# Mutational analysis of a minibinder against V-type ATP synthase subunit F

The target was V-type ATP synthase subunit F from unclassified Candidatus Bathyarchaeota.

Target sequence: MLKAYVIGNKDLVLSFKLIGIPGLSVSNKEEALIALNRIIETKEAEMIFISEDLSTLIENELDAVRLKNTGFLIVEVPGRSEVKGELPSVQKLIQKILKVRV

Starting binder sequence: MSEEVLEFLKSIIKSMRKAIKEIMEEYKRNRDNPEAVEDYEFHLRILLSTYPKLKDYLRSSGGKGIDSKELKELAKEFKLSEFDIERKRRR

The predicted pose of the binder on its target:
């Protein structure tokens, strides 16, 4: 059975839990590396969602995972600070979706 | 990407669409509760910003895009004017 996990702060983990994706709540580079290595070593997931701020901190380790050529998927998602400060409002995000043709 | 991972990605996108619909409905029911509204808005912004990334990845991997008509209908039901989405020349 294929699985996915999210690595991020507590609020991000909660958002993904709403869609049935379990998560590992972490707050720094070292915790993110521990979470990533756990998932890889235990083969618990084939897809990881990770906050953009954390992905920047562990970019080299993520690249090494991608190079293993296992069909493993890493998706970068916004973190808490991006949602509060830089991401568009709900209305603007919905408006972008309404403009998508395909 | 294996065909199994591609189908798994499709299932996640469908689950995300369902969750967005449910959260929008809860937002409407709880709009008089500021703490609940803030939480629902946070979740919506995360899911709505992630949703197109997954659709784009699915398309670039040779999968067919999932129709967004359901989300367009929800956006209309949600009455986007309540979020100040229709702004006149003042901006």
């Amino acid at each position: 059975m294929l699985k996915a996990y999210v690595i991020g702060n507590k609020d991000l983990v909660l958002s993904f839990k709403l869609i049935g994706i379990p998560g590992l709540s972490v707050s720094n580079k070292e915790e993110a590396l521990i979470a990533l290595n756990r998932i890889i070593e235990t083969k618990e997931a084939e897809m990881i969602f990770i906050s953009e701020d954390l992905s920047t901190l562990i970019e080299n380790e993520l690249d090494a995972v991608r190079l293993k050529n296992t069909g493993f998927l890493i998706v970068e998602v916004p973190g808490r600070s991006e949602v509060k400060g830089e991401l568009p409002s709900v209305q603007k995000l919905i408006q972008k979706i309404l403009k998508v043709r395909v | 990407m294996s065909e199994e991972v591609l189908e798994f990605l499709k299932s996640i996108i469908k689950s995300m669409r369902k969750a967005i619909k449910e959260i929008m409905e809860e937002y409407k029911r709880n709009r008089d509760n500021p703490e609940a509204v803030e939480d629902y808005e946070f979740h919506l912004r995360i899911l709505l910003s992630t949703y197109p990334k997954l659709k784009d990845y699915l398309r670039s991997s040779g999968g067919k895009g999932i129709d967004s008509k359901e989300l367009k209908e929800l956006a209309k039901e949600f009455k986007l004017s309540e979020f100040d989405i229709e702004r006149k020349r003042r901006r």

All structures and binding effects were computed rather than measured, and may not hold in an experiment.

## p.Phe8Leu/p.Phe42Tyr/p.Glu82Phe

Introducing p.Phe8Leu/p.Phe42Tyr/p.Glu82Phe into the starting binder raised its predicted affinity, and this variant became the working design. In helix 1, Leu8 kept the packing of Phe8 against target Leu2, Lys3 and Met47, but not Ala4. In helix 2, Tyr42 stayed against target Asp11, left Val83 and gained a hydrogen bond to the backbone of target Leu12, which a phenylalanine side chain cannot make. In helix 3, Phe82 met target Val90, whereas Glu82 had made no lasting contact. Both additions plausibly helped, although neither was tested alone.

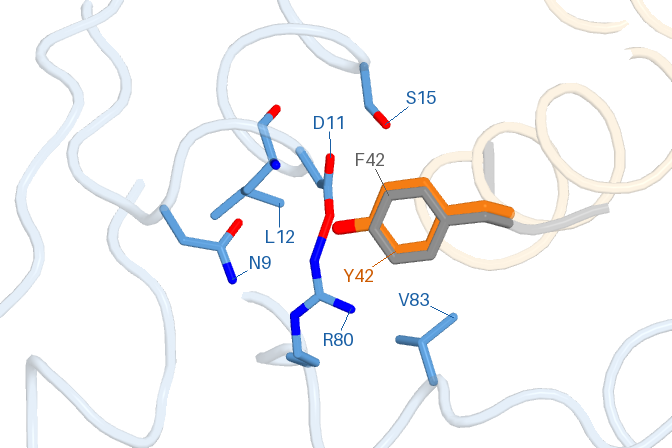
Binder p.Phe42Tyr near target Asp11, Leu12 and Val83, with the old side chain in gray, the new one in orange and target residues in blue. In every panel, a dashed line is a polar contact in that particular model; only those that persist from model to model count as bonds in the text.

## p.Ile12Leu/p.Glu41Asn/p.Leu48Tyr

When placed in the working design, p.Ile12Leu/p.Glu41Asn/p.Leu48Tyr shifted predicted binding very unfavorably and was discarded. Binder Ile12 had rested against target Ile21, Met47 and Phe49, while Glu41 and Leu48 in helix 2 had touched target Val90 and Leu93, respectively. The variant could not be placed reliably on the target, so its contacts were unknown. Altered side-chain shapes may have fitted these hydrophobic surfaces poorly.

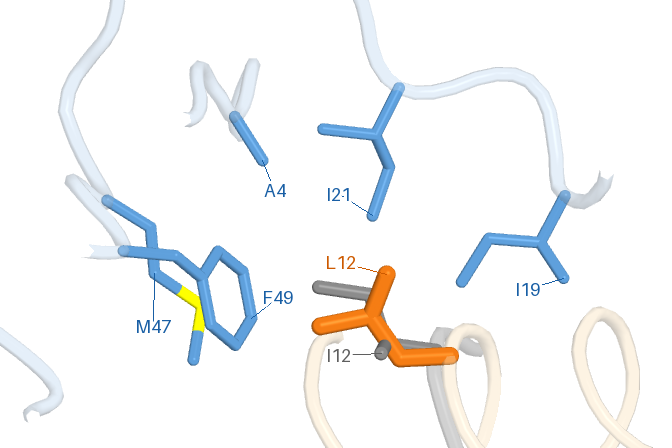
Binder p.Ile12Leu with target Ile21, Met47 and Phe49.

## p.Val5Met/p.Tyr57Ile

The prediction for p.Val5Met/p.Tyr57Ile was that binding went up, and both mutations were carried forward. Val5 in helix 1 had touched only target Leu73, whereas the longer, flexible Met5 also reached target Leu2, Glu46 and Met47. In helix 2, Ile57 retained the tyrosine's contact with target Val75 but gave up Leu73. Binder Met24 also met target Ile94. Broader packing by methionine was a likely contributor, though its effect was not isolated.

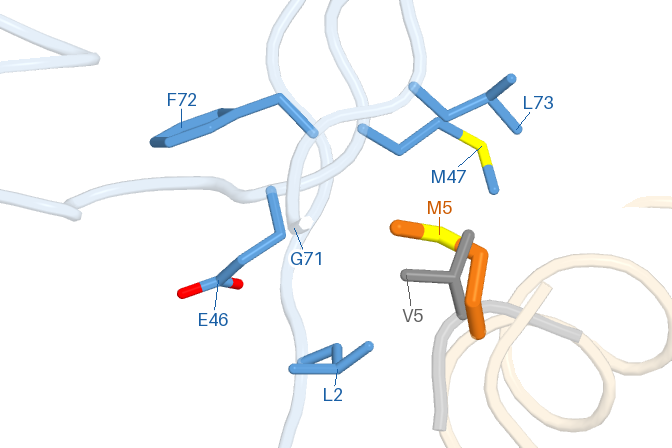
Binder p.Val5Met with target Leu2, Glu46, Met47 and Leu73.

## p.Pro52Leu/p.Lys72Gln

Computed binding for p.Pro52Leu/p.Lys72Gln was essentially unaltered, so the working design was retained. Leu52 in helix 2 reached target Lys96 and Ile97, where proline had lacked a stable partner. Gln72 in helix 3 preserved the lysine's hydrogen bond to the target Val100 backbone and added packing and a backbone hydrogen bond at target Ile97. These extra contacts brought no evident net benefit.

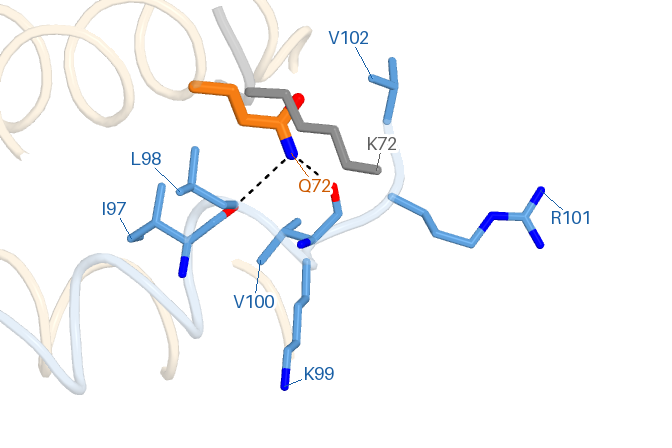
Binder p.Lys72Gln with target Ile97, Leu98 and Val100.

## p.Leu8Met/p.Leu9Phe/p.Lys76Leu/p.Phe78Lys

In the model, p.Leu8Met/p.Leu9Phe/p.Lys76Leu/p.Phe78Lys seemed highly unfavorable to binding and was not kept. Met8 had the same partners as leucine, and Phe9 added target Leu73 to the existing Met47 contact. In helix 3, position 76 lost target Leu98, and position 78 lost a marginal contact with target Ile94. The binder also moved, separating its Met5 from target Met47 and its Ile57 from target Val75. Crowding by the new ring, or a charge beside a hydrophobic surface, could have contributed.

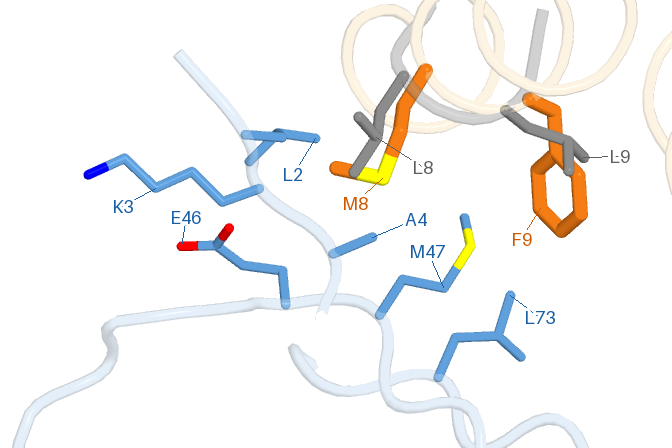
Binder p.Leu8Met/p.Leu9Phe with target Leu2, Lys3, Met47 and Leu73.

## p.Tyr42Phe/p.Ile57Ala/p.Phe83Leu

Introducing p.Tyr42Phe/p.Ile57Ala/p.Phe83Leu lowered predicted affinity, and the variant was set aside. Without the hydroxyl, Phe42 still touched target Asp11 but lost Arg80 and the hydrogen bond to target Leu12. The short Ala57 no longer reached target Val75, and Leu83 in helix 3 only grazed target Gln91, against which phenylalanine had packed. Each mutation removed an interaction, so the cost could not be assigned to one.

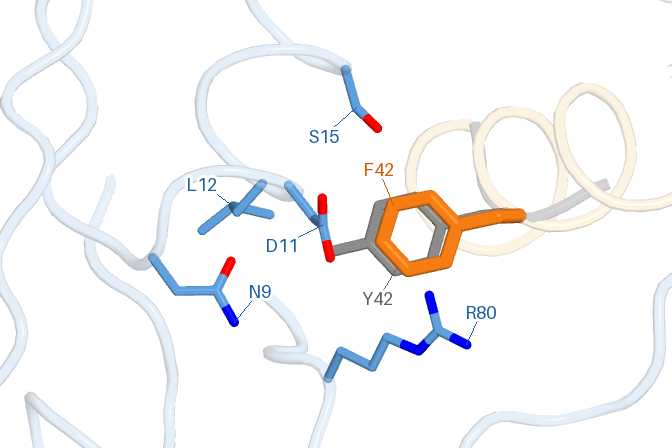
Binder p.Tyr42Phe with target Asp11, Leu12 and Arg80.

## p.Ile12Val/p.Glu38Gly/p.Ile57Leu

Placed in the working design, p.Ile12Val/p.Glu38Gly/p.Ile57Leu left predicted binding about where it was and was not adopted. The smaller Val12 kept target Ile21 but lost Met47 and Phe49, while Leu57 exchanged target Val75 for Leu73. Position 38 in helix 2 had no persistent partner in either form. Valine shares the beta-branched shape of isoleucine, which may explain why it was tolerated despite reduced packing.

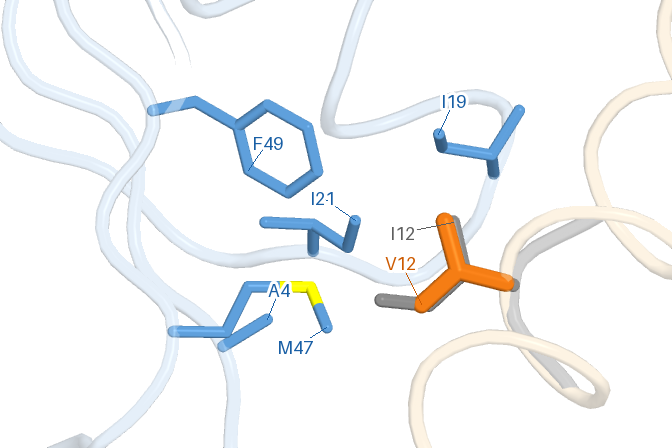
Binder p.Ile12Val with target Ile21, Met47 and Phe49.

## p.Tyr42Gln/p.Lys53Tyr/p.Lys76Phe

For p.Tyr42Gln/p.Lys53Tyr/p.Lys76Phe, predicted binding was roughly flat, and the working design stood. Gln42 hydrogen-bonded to target Asp11 in place of the Leu12 backbone, suggesting that another polar group could serve here. Tyr53 in helix 2 lost the salt bridge to target Glu52 but kept the bond to the target Glu76 backbone and packed against Glu76 and Val77, perhaps in compensation. Phe76 only brushed target Leu98, the lysine's former partner.

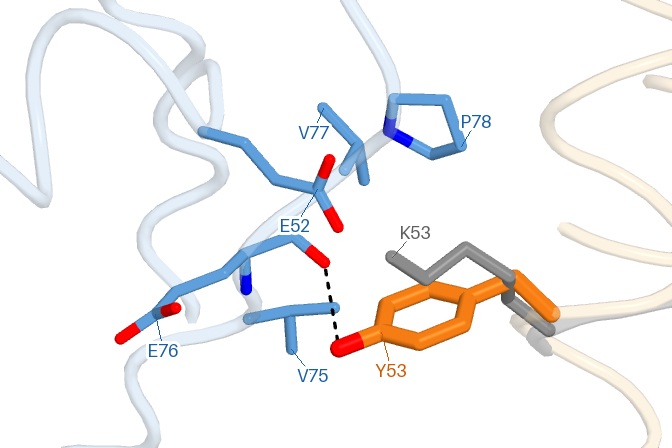
Binder p.Lys53Tyr with target Glu52, Glu76 and Val77.

## p.Glu4Tyr/p.Ile12Pro/p.Tyr42Pro/p.Ala75Val

Much weaker binding was computed for p.Glu4Tyr/p.Ile12Pro/p.Tyr42Pro/p.Ala75Val, which was discarded. Position 4 switched from target Leu2 to packing and hydrogen bonding with Glu46, and position 75 lost target Leu98. Pro12 kept the isoleucine's partners, but Pro42 retained only a faint contact with target Asp11. The binder shifted, drawing its Met5 away from target Leu2, Glu46 and Met47. Proline lacks the amide hydrogen needed for helical bonding and may have distorted helices 1 and 2.

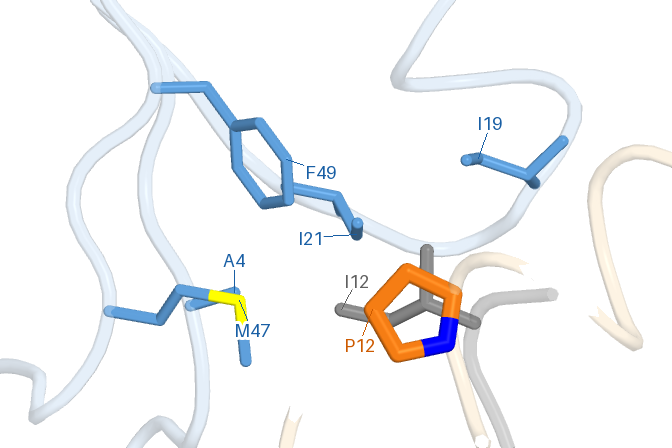
Binder p.Ile12Pro with target Ile21, Met47 and Phe49.

## p.Glu38Leu/p.Leu54Phe/p.Lys72Met

The combination p.Glu38Leu/p.Leu54Phe/p.Lys72Met appeared unfavorable to modelled binding and was dropped. Leu54 in helix 2 had spanned target Phe49 and Val75, but Phe54 touched only the former, suggesting a poorer fit for the ring. Met72 traded the hydrogen bond to target Val100 for packing against Ile97 and Leu98, and position 38 remained unengaged. Binder Tyr42 also lost its bond to target Leu12.

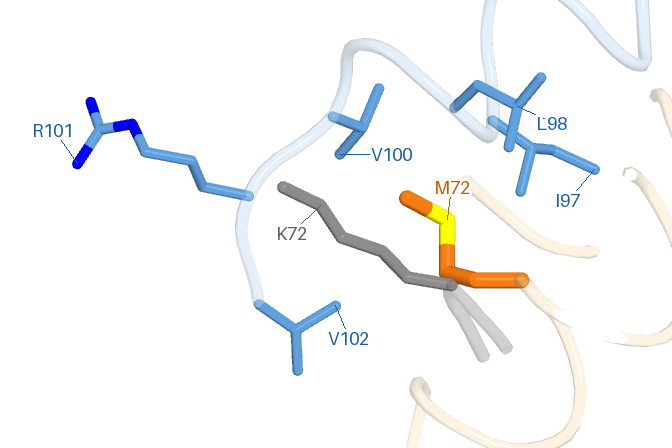
Binder p.Lys72Met with target Ile97, Leu98 and Val100.

## p.Ser15Asn/p.His43Trp

Introducing p.Ser15Asn/p.His43Trp reduced expected affinity, leaving the working design unchanged. Binder position 15 in helix 1 only skimmed target Ile19 with either residue. His43 in helix 2 had packed against target Leu14, Ser15 and Leu18 and hydrogen-bonded to that serine. Trp43 lost this bond and the Leu14 contact, and neighboring Tyr42 lost its bond to target Leu12. The bulky indole was the likelier cause, as it apparently disturbed both polar interactions.

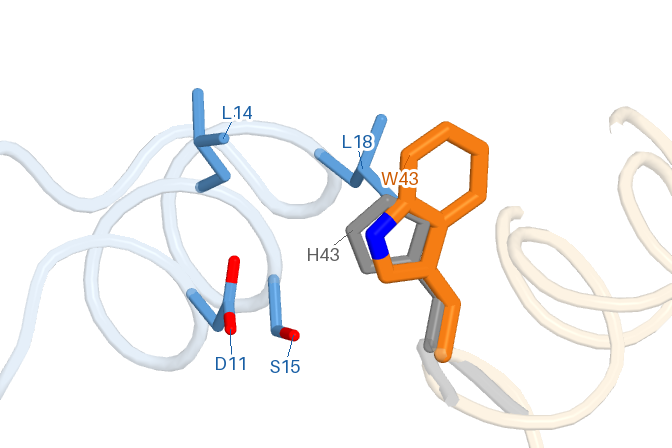
Binder p.His43Trp with target Leu14, Ser15 and Leu18.

## p.Glu41Leu/p.Leu54Asn/p.Glu86Trp

When added to the working design, p.Glu41Leu/p.Leu54Asn/p.Glu86Trp shifted predicted binding sharply downward and was rejected. No dependable binding geometry emerged. Previously, binder Glu41 had touched target Val90, Leu54 had lain against target Phe49 and Val75, and Glu86 in helix 3 had lacked a regular partner. Burying a polar asparagine against hydrophobic residues is generally costly, which offered one possible explanation.

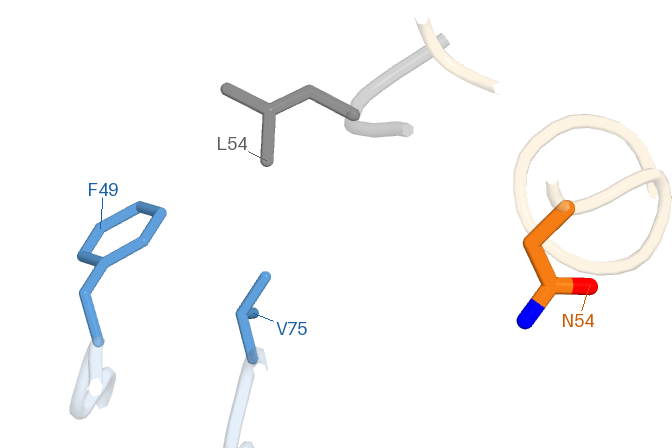
Binder p.Leu54Asn, overlaid on the earlier design's pose, with target Phe49 and Val75.

## p.Met16Tyr/p.Phe83Asn

The prediction for p.Met16Tyr/p.Phe83Asn was a large fall in binding, and neither mutation was kept. Tyr16 in helix 1 touched target Ile19, as methionine had, while Asn83 lost target Gln91. Binder Ile46 also parted from target Phe16. These modest contact changes did not fully explain the size of the decline.

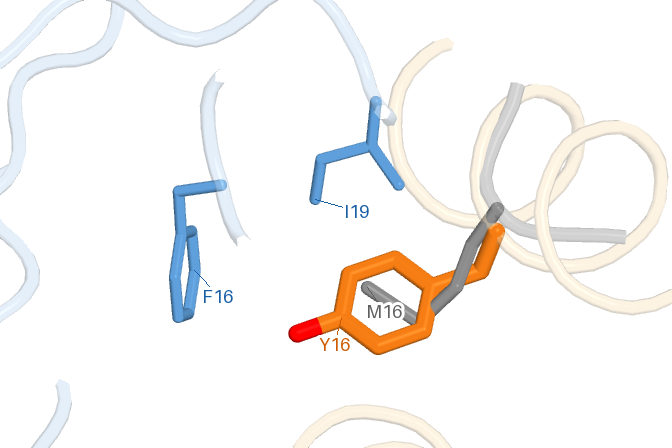
Binder p.Met16Tyr with target Phe16 and Ile19.

## p.Leu8Ser/p.Arg45Thr/p.Thr50Ile/p.Ile57Leu

Computed binding for p.Leu8Ser/p.Arg45Thr/p.Thr50Ile/p.Ile57Leu was far weaker, and the variant was discarded. In helix 2, Thr45 added target Val83 and Pro88 to Leu93, Ile50 added target Phe16 to Val77, and Leu57 moved from target Val75 to Leu73. The small, polar Ser8 lost target Lys3 and Met47. Nearby, binder Glu4 and Met5 lost target Leu2, and Met5 also lost target Met47. Loosening of helix 1 may have outweighed the new packing.

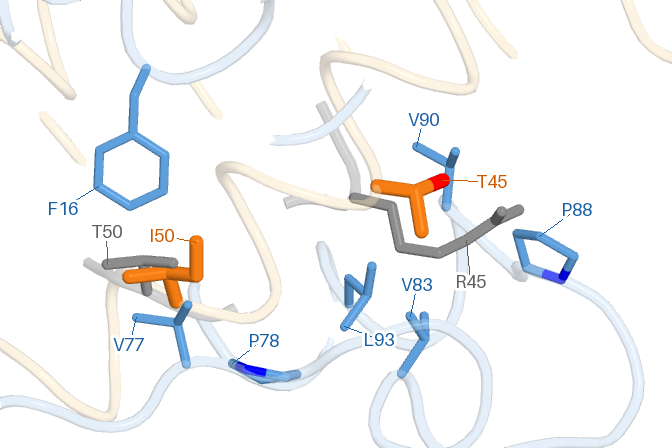
Binder p.Arg45Thr/p.Thr50Ile with target Phe16, Val77, Val83, Pro88 and Leu93.

## p.Met5Ala/p.Leu54Pro/p.Ile57Lys/p.Lys72Glu

In the model, p.Met5Ala/p.Leu54Pro/p.Ile57Lys/p.Lys72Glu seemed strongly unfavorable to binding and was not adopted. The complex was too uncertain for contacts to be assigned. Alanine removed the long side chain that had spanned target Leu2, Glu46, Met47 and Leu73. A helix-breaking proline and a charged lysine replaced the residues covering target Val75, and the charge was reversed at position 72, formerly bonded to target Val100. Any of these could have contributed.

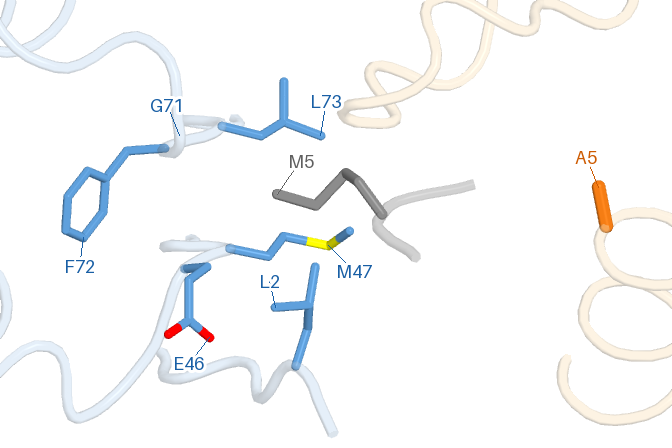
Binder p.Met5Ala, overlaid on the earlier design's pose, with target Leu2, Glu46, Met47 and Leu73.

## p.Leu9Tyr/p.Ser49Thr/p.Arg89Glu

Introducing p.Leu9Tyr/p.Ser49Thr/p.Arg89Glu greatly lowered predicted affinity, so the working design was retained. Tyr9 reached target Leu73 as well as Met47, Thr49 in helix 2 kept the serine's contact with target Pro78, and position 89 in helix 3 stayed unengaged. As in the earlier Phe9 variant, binder Met5 lost target Met47, hinting that a ring at position 9 displaced it. The contacts otherwise accounted poorly for so large an effect.

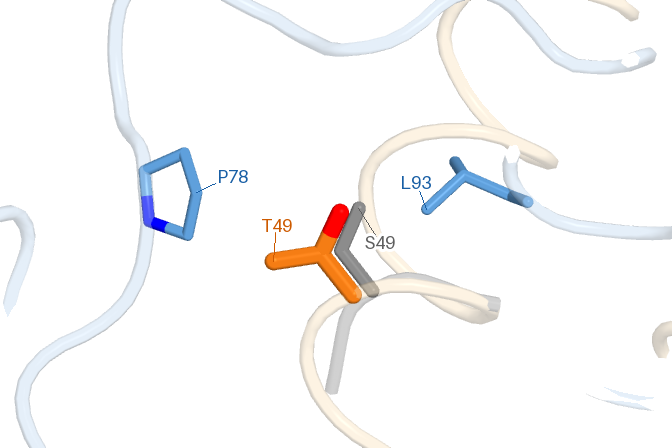
Binder p.Ser49Thr with target Pro78 and Leu93.

## p.Ser15Asn/p.Lys72Gln/p.Lys79Tyr/p.Ser81Ile

When placed in the working design, p.Ser15Asn/p.Lys72Gln/p.Lys79Tyr/p.Ser81Ile shifted predicted binding favorably, and all four mutations were carried forward. In helix 3, Tyr79 kept the lysine's contact with target Ile94 and extended to Gln91, while Gln72 exchanged the hydrogen bond to target Val100 for packing against Leu98. Asn15 still only grazed target Ile19, and position 81 had no consistent partner. Binder Tyr42 gained target Leu87, although contacts made by binder Met24, Leu44 and Ala75 were lost. Because Asn15 and Gln72 had each appeared in variants that brought no gain, the broad Tyr79 ring was a plausible but unproven contributor.

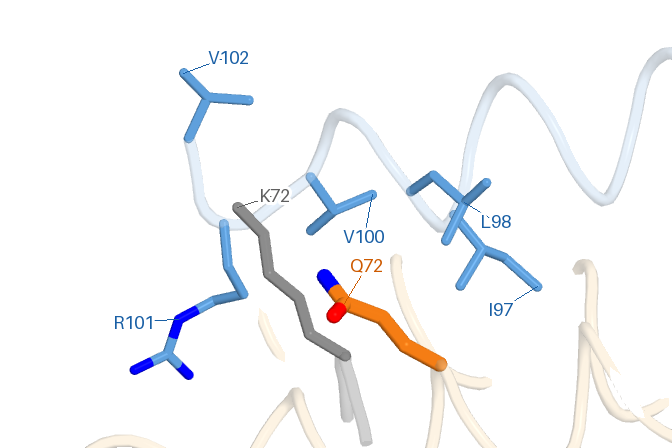
Binder p.Lys72Gln with target Ile97, Leu98 and Val100.

## p.Arg45Val/p.Pro52Leu

For p.Arg45Val/p.Pro52Leu, predicted binding was about flat, and the pair was not kept. Val45 retained target Leu93 but lost the arginine's packing against target Leu87 and Val90 and its hydrogen bonds to the Leu87 and Pro88 backbone. Leu52 met target Lys96, whereas proline had lightly touched target Ile97 and Val100. Binder Thr50 gained target Phe16 and Phe49. Either the arginine's bonds mattered little or the new packing offset their loss.

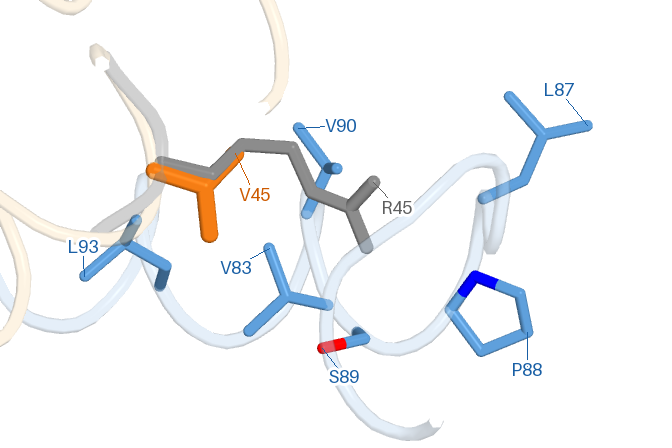
Binder p.Arg45Val with target Leu87, Pro88, Val90 and Leu93.

## p.Leu8Ile/p.Tyr42Phe/p.Lys55Tyr

Weaker binding was computed for p.Leu8Ile/p.Tyr42Phe/p.Lys55Tyr, which was set aside. Ile8 kept target Lys3 but lost Leu2 and Met47. Phe42 kept only target Asp11, giving up the backbone hydrogen bond and packing against target Leu12, Arg80 and Leu87. Tyr55 in helix 2 lay more fully against target Val100 than lysine had, apparently without making up for these losses.

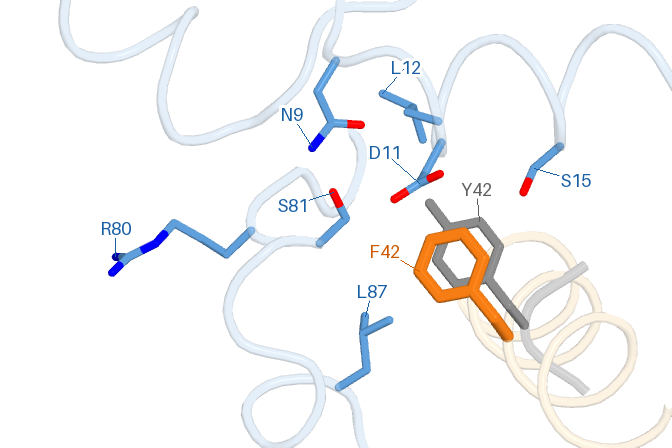
Binder p.Tyr42Phe with target Asp11, Leu12, Arg80 and Leu87.

## Final design

The best design combined p.Phe8Leu/p.Phe42Tyr/p.Glu82Phe, p.Val5Met/p.Tyr57Ile and p.Ser15Asn/p.Lys72Gln/p.Lys79Tyr/p.Ser81Ile. It was predicted to bind far better than the starting binder, and its interface was modelled with confidence.

Final binder sequence: MSEEMLELLKSIIKNMRKAIKEIMEEYKRNRDNPEAVEDYEYHLRILLSTYPKLKDILRSSGGKGIDSKELQELAKEFYLIFFDIERKRRR

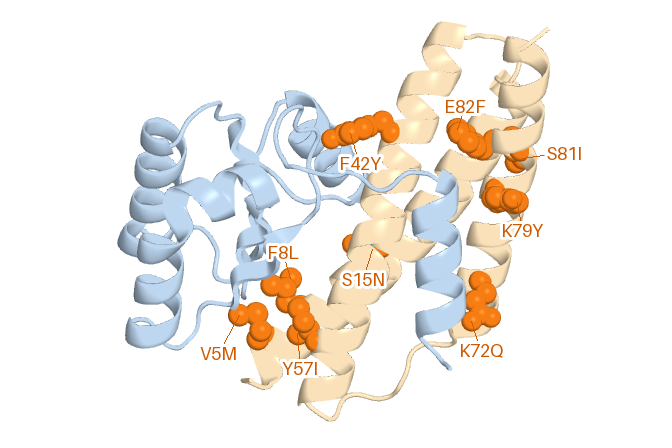
The final complex, with the target in pale blue, the binder in pale orange and side chains that differ from the start as orange spheres.

## What the predictions favored

The predictions favored broad hydrophobic packing from all three helices, supported by well-placed hydrogen bonds. Because mutations were always tested in groups, preferences at single positions remained inferences.

On helix 1, aliphatic side chains suited the patch around target Leu2, Ile21, Met47 and Leu73. The favored set was a long Met5, Leu8, Leu9 and a beta-branched Ile12, for which valine was tolerated, with Met16 against target Ile19.

On helix 2, the predictions favored a hydrogen-bonding residue at position 42, either tyrosine or glutamine, facing target Asp11 and Leu12, and His43 bonded to target Ser15. Binder Ile46, Leu47 and Leu48 supplied central packing, and medium-sized aliphatic residues at positions 54 and 57 suited the target strands around Phe49 and Val75. The polar contacts of binder Arg45 and Lys53 appeared replaceable when other packing was gained.

On helix 3, aromatic residues at positions 78, 79 and 82 were favored along target Val90, Gln91 and Ile94, as was keeping binder Phe83.

The predictions disfavored variants that put proline into the helices, aromatic rings at positions 9, 16, 48 or 54, tryptophan at 43 or phenylalanine back at 42. They also disfavored those with small, polar or charged replacements at packing positions 8, 54, 57, 78 and 83.